The target is a SpaA-like prealbumin fold domain-containing protein from Streptomyces.

Target sequence: MPLGDVTVVKEDSATASPLGGAVFQLWEETNGIPGLQPTGSDPDTAIGDTCTTAADGTCTRTLPTGTYYWQETQAPPGYDLPLNPVFGPLVLTQENITEGATVTADNTPTPGRLRT

Starting minibinder: QTVTIDVEELAEAFAEAGYTDEEQEEILRRLFGSSAETESLIMAVALSTADYLENGPTGNSQRMKFKLKQ

Nothing here is measured: structures and effects on binding alike are computed predictions.

## Design 1

What does N60Q/Q62Y do? Binder residues Asn60 and Gln62 both lie against target Phe87 and hydrogen-bond to the target backbone, the first at Asn84 and Val86, the second at Gly88.

The result is a far poorer predicted binder, with no reliable placement on the target, and the start is retained. Bonds to a backbone demand precise reach, which the larger side chains may upset.

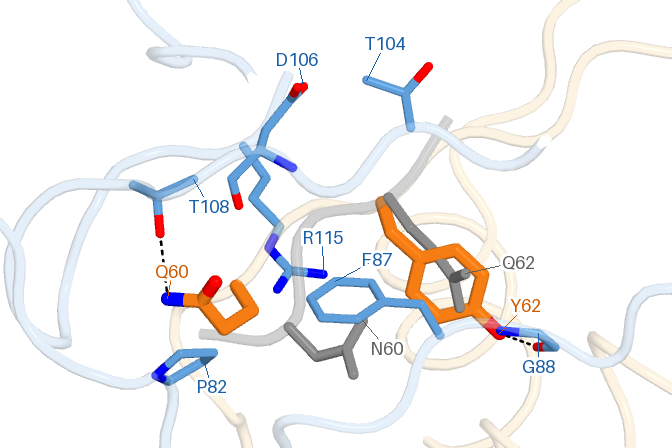
N60Q/Q62Y, with old side chains gray, new ones orange, and target residues, including Phe87 and Gly88, blue. The close-ups each come from a single predicted structure, whose polar contacts are dashed; only those that persist from model to model count as bonds in the text.

## Design 2

How does E37D/G59L/N60F fare? Besides Asn60, it replaces binder Glu37, near the target's like-charged Glu95 and Glu99, and binder Gly59, which grazes target Pro82.

It is far inferior to the start by the score, and its docking is uncertain. Phenylalanine cannot supply asparagine's side-chain hydrogen bonds, though any of these mutations could contribute.

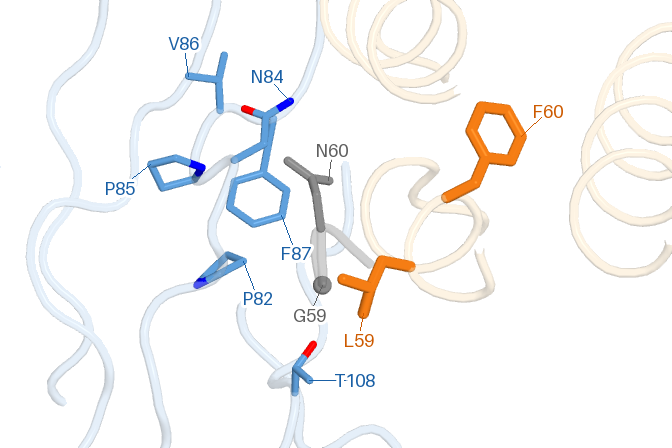
G59L and N60F, overlaid on the earlier pose, near target Pro82, Asn84 and Phe87.

## Design 3

Does F66V matter, when Phe66, on the binder's second strand, has no lasting contact with the target?

The mutation is expected to help and is carried forward. Valine makes no lasting contact either. Binder Asp6 is no longer close to target Asp106, perhaps easing repulsion, but the contacts offer no direct explanation.

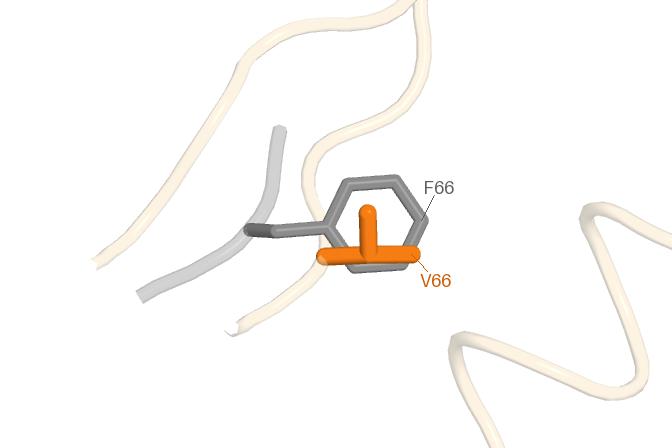
F66V, with no target residue near enough to draw.

## Design 4

What follows from Q62S/R63L? On the same strand, Gln62 rests on target Phe87 and Val103, while Arg63 forms salt bridges with target Glu11 and Asp106.

This is a poorer predicted binder than design 3. Leu63 keeps the backbone pairing with target Thr104 but has no salt bridges, and Ser62 only brushes the surface, without the bond to target Gly88. Either loss could explain the decline.

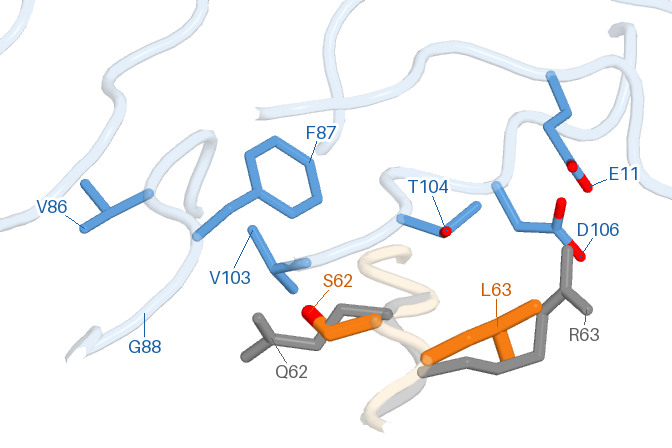
Q62S/R63L beside target Glu11, Phe87, Thr104 and Asp106.

## Design 5

What about S34D/A36P/A50R? Only Ala36, in the binder's third helix, steadily meets the target, touching its Asn96 and bonding through the backbone to its Glu95.

Superior by the score, this becomes the best design so far. Pro36 nestles against target Thr93, Glu95 and Asn96. Its ring may add contact and steady the helix, although the other mutations may share the credit.

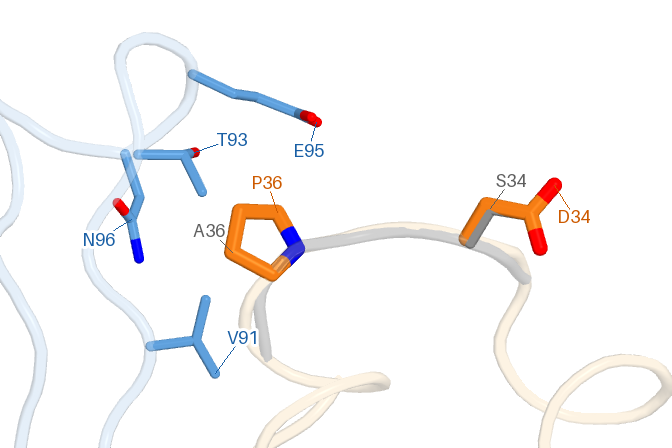
S34D and A36P, with target Thr93, Glu95 and Asn96.

## Design 6

How does A44M/P57Y compare? Binder Ala44 skims target Gly88 and Pro89, and binder Pro57, in a loop, hardly reaches target Leu83.

The pair gives a better predicted binder than design 5 and is kept. Met44 presses on target Gly88, Pro89 and Val103, and Tyr57 on target Leu83. Binder Gly59 gains backbone hydrogen bonds with target Leu83 and Asn84, suggesting a better-seated loop, while binder Met64 loses its packing.

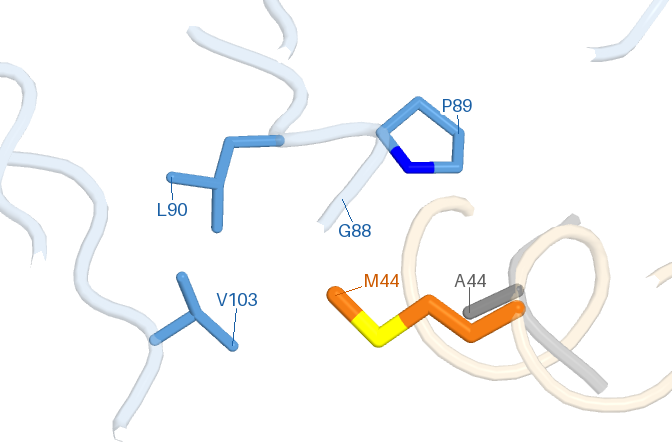
A44M near target Gly88, Pro89 and Val103.

## Design 7

What does Q62Y do alone, replacing the glutamine that touches target Phe87 and Val103 and bonds to target Gly88?

It is expected to hurt greatly relative to design 6, and no dependable complex emerges. The ring probably fits poorly and cannot reproduce the amide's hydrogen bond.

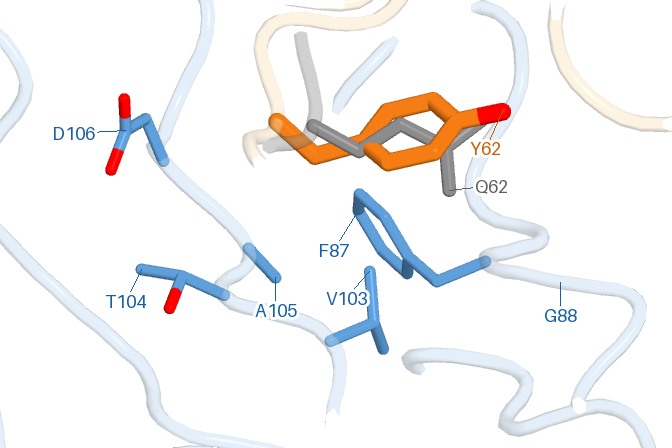
Q62Y near target Phe87, Gly88 and Val103.

## Design 8

What happens with N60K/R63K? Binder Asn60 bonds to the backbone of target Asn84 and Val86, and binder Arg63 pairs with target Glu11 and Asp106.

By the score it is far inferior to design 6, with no settled position on the target. Since position 63 stays positive, the lost asparagine is the likelier cause, though it is not isolated.

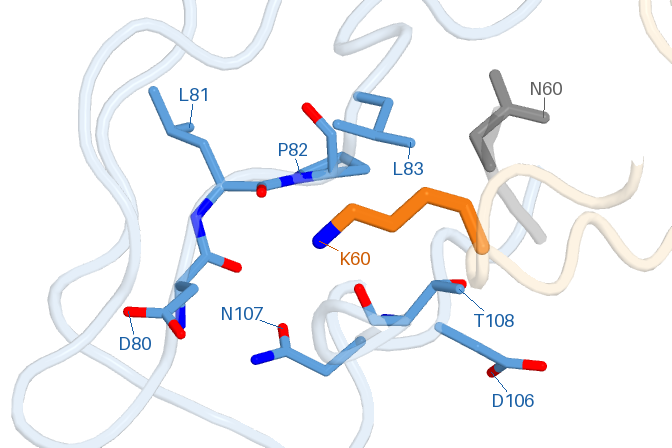
N60K, overlaid on the earlier pose, near target Pro82, Leu83 and Asp106.

## Design 9

How does E37R/D51N turn out? In the binder's third helix, Glu37 now hydrogen-bonds to target Asn96, and Asp51 to target Asn84.

It is a much poorer predicted binder than design 6. Arg37 gains a salt bridge with target Glu99, but Asn51 scarcely meets target Asn84, and binder Ser40 loses its bond to target Pro89. The lost hydrogen bonds may outweigh the new charge pair.

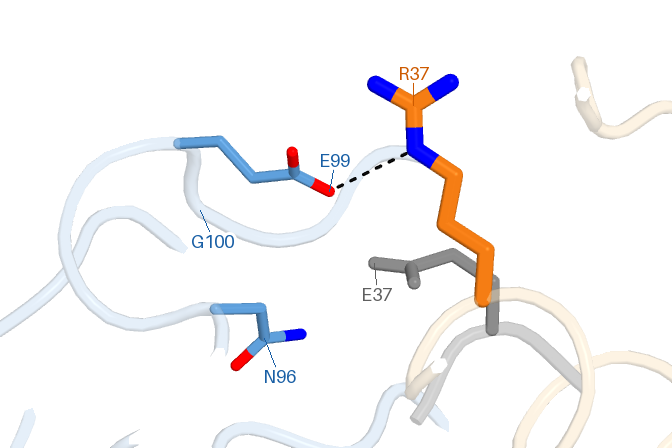
E37R beside target Asn96 and Glu99.

## Design 10

What comes of D51F/S61M/Q62I? Binder Asp51, Ser61 and Gln62 hydrogen-bond to target Asn84, Asp106 and Gly88, respectively.

These mutations are expected to hurt design 6 badly, leaving its placement unresolved. A plausible reason is that nonpolar side chains cannot replace those bonds.

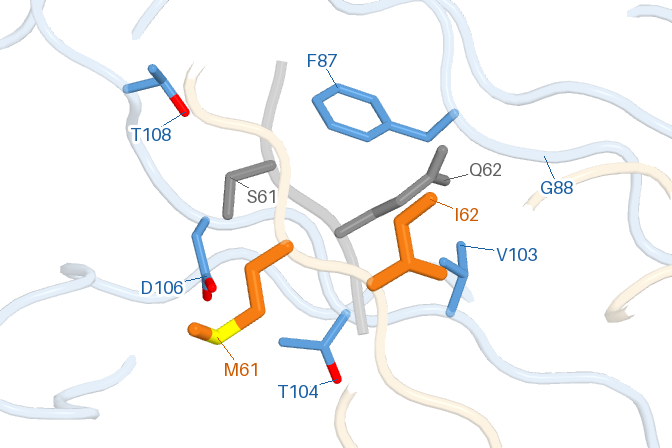
S61M and Q62I, overlaid on the earlier pose, near target Phe87, Gly88 and Asp106.

## Design 11

Where does S40D/S61T/Q62Y rank? Binder Ser40 bonds to the backbone of target Pro89 and Val91, while binder Ser61 and Gln62 engage target Asp106 and Gly88.

It is far inferior to design 6 by the score and lacks a trustworthy pose. Q62Y alone does similar damage, so little can be inferred about the serines.

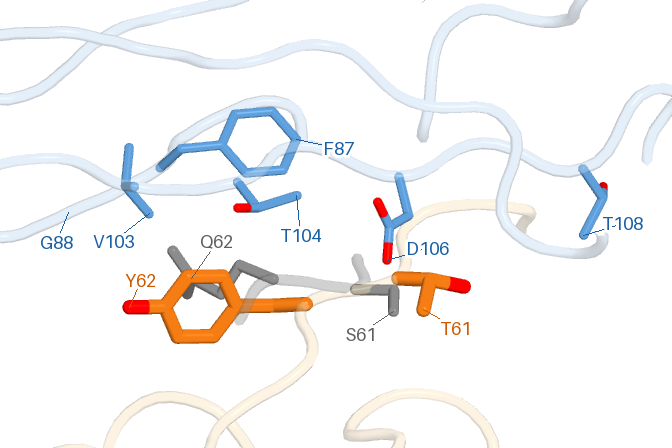
S61T and Q62Y near target Phe87, Gly88 and Asp106.

## Design 12

What is the effect of M44I/Q62R/R63Q? Binder Met44 and Gln62 both touch target Val103, and binder Arg63 bridges target Glu11 and Asp106.

A far poorer predicted binder than design 6 results, without a clear docking. Lost salt bridges, a longer residue at 62 and branching at 44 could each contribute.

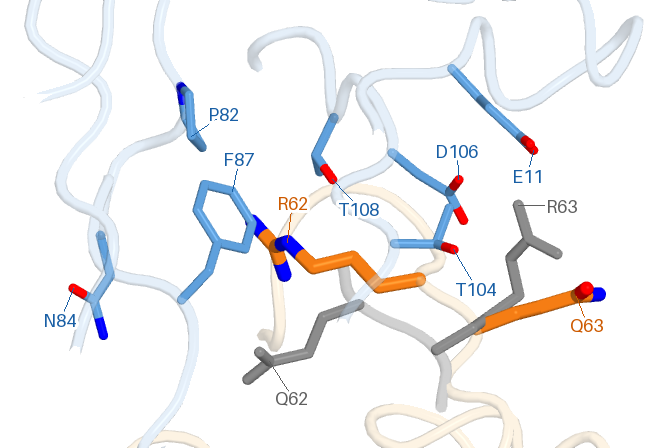
Q62R and R63Q, overlaid on the earlier pose, near target Glu11, Phe87 and Asp106.

## Design 13

How does S40D/N60Q perform? Both original side chains bond to the target backbone, Ser40 at Pro89 and Val91, Asn60 at Asn84 and Val86.

Against design 6, the pair is expected to hurt severely, and the binding arrangement is uncertain. Aspartate cannot donate a hydrogen bond as serine can, and glutamine may overreach.

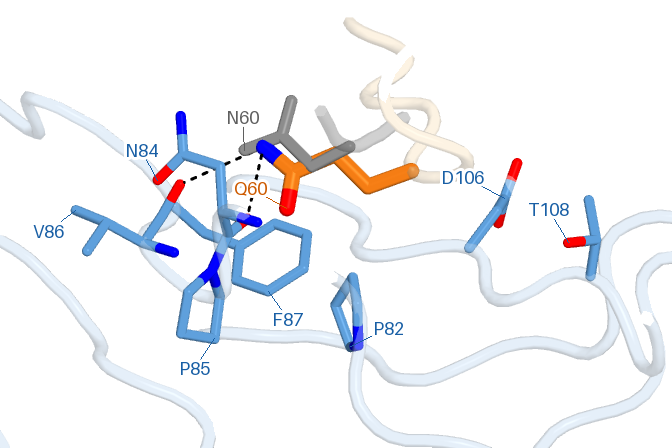
N60Q near target Asn84, Val86 and Phe87.

## Design 14

What does M43A/D51E/N60F change? Binder Met43 leans on target Pro89, while binder Asp51 and Asn60 both bond to target Asn84.

The design is far inferior by the score to design 6. Ala43 and Glu51 keep their partners. Phe60 lies on target Pro82, Pro85 and Phe87 without hydrogen bonding, and binder Tyr57 and Gly59 lose their hold on target Leu83, pointing to a disturbed loop.

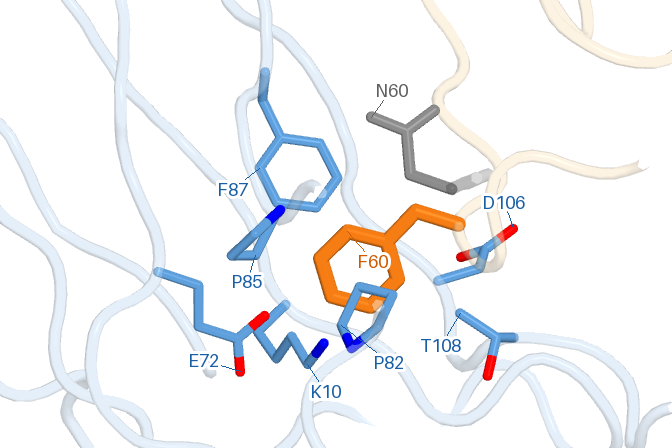
N60F beside target Pro82, Pro85 and Phe87.

## Design 15

What if S40F alone replaces the hydroxyl that bonds to target Pro89 and Val91?

This makes a much poorer predicted binder than design 6, with no convincing pose. The ring removes the hydrogen bonds and probably crowds the helix away from the target.

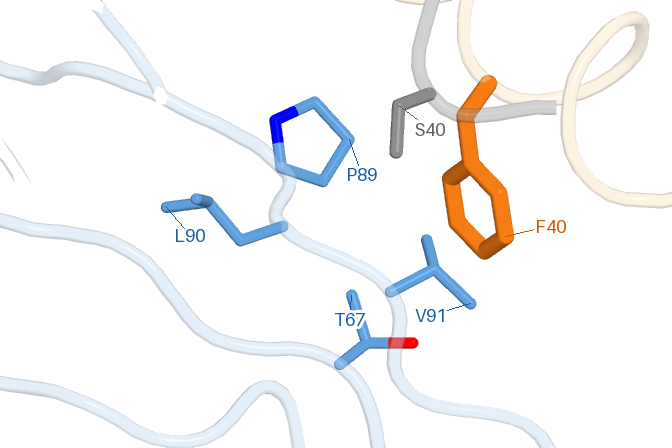
S40F near target Pro89, Leu90 and Val91.

## Design 16

How does P36D fare, where the proline sits against target Val91, Thr93, Glu95 and Asn96?

It is expected to hurt design 6 sharply. Asp36 gains a hydrogen bond to target Thr93 but lies near target Glu95, while binder Glu37 loses its bond to target Asn96 and nears target Glu99. Repulsion between acids is a likely cause.

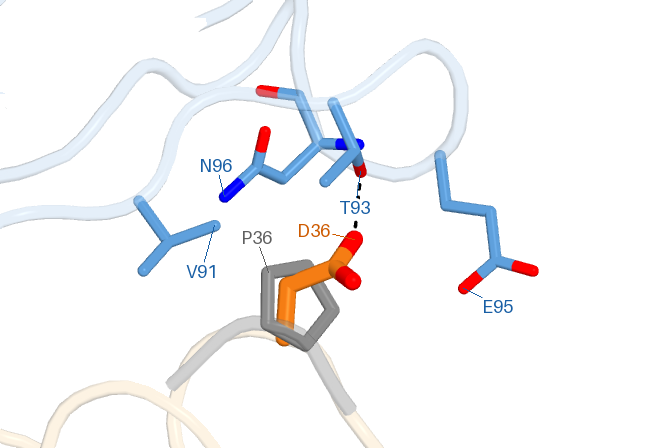
P36D beside target Thr93, Glu95 and Asn96.

## Design 17

What does M44F do, where methionine contacts target Gly88, Pro89 and Val103?

Far inferior to design 6 by the score, it cannot be placed with confidence. A rigid ring may not fit where a flexible chain does.

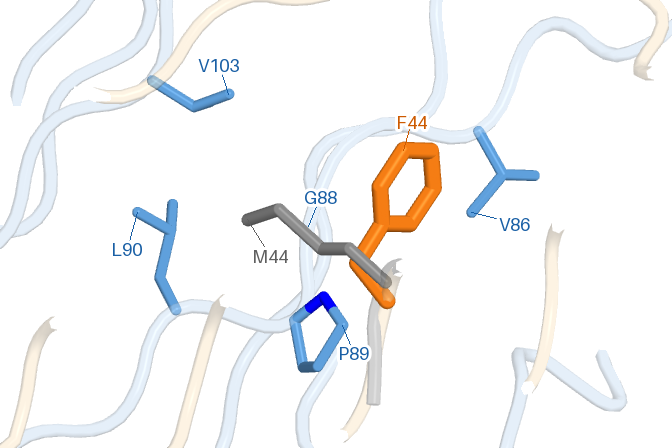
M44F near target Gly88, Pro89 and Val103.

## Design 18

What about D6A/M44A? Asp6, on the binder's first strand, now has no consistent target contact, while Met44 covers target Gly88, Pro89 and Val103.

This is a better predicted binder than design 6 and is kept. Ala44 makes only glancing contact, but binder Met64 regains target Gly88, and binder Glu39 and Ser61 settle against target Val91 and Asp106, respectively. Methionine at 44 thus seems dispensable. Removing an acid may also suit this acidic target, but the two effects are not separated.

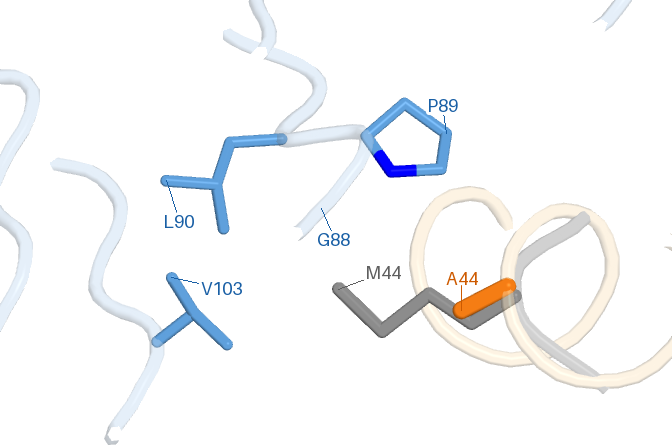
M44A near target Gly88, Pro89 and Val103.

## What the predictions favor

Design 18 is the best overall, a far better predicted binder than the start, and carries D6A/S34D/A36P/A50R/P57Y/F66V.

Final sequence: QTVTIAVEELAEAFAEAGYTDEEQEEILRRLFGDSPETESLIMAVALSTRDYLENGYTGNSQRMKVKLKQ

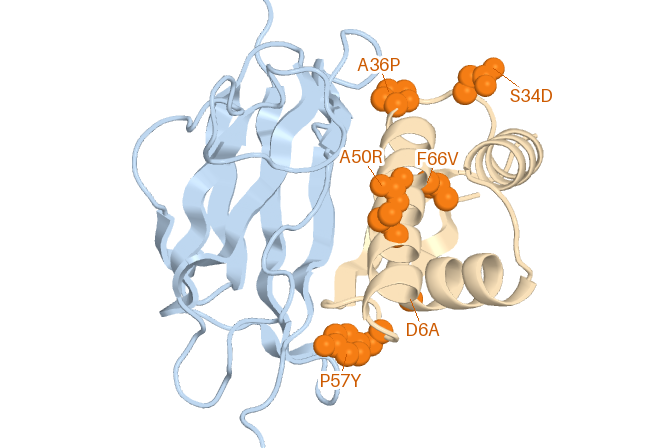
The final complex, with the target pale blue, the binder pale orange and side chains that differ from the start as orange spheres.

The predictions favor a binder loop and strand that pair with the target backbone at Leu83, Asn84, Thr104 and Asp106. On the binder, they prefer the amides Asn60 and Gln62, which combine packing on target Phe87 with bonds to its neighbors' backbone, and Arg63 facing target Glu11 and Asp106. Of these, only Gln62 is tested alone.

Along the binder's third helix, they favor proline at 36, a small hydroxyl at 40 and, less certainly, aspartate at 51. Position 44 accepts alanine or methionine. In the following loop, Tyr57 adds contact with target Leu83.

They disfavor aromatic rings at binder positions 40, 44 and 62, an acid at 36 beside target Glu95, and trading well-placed hydrogen bonds for nonpolar bulk.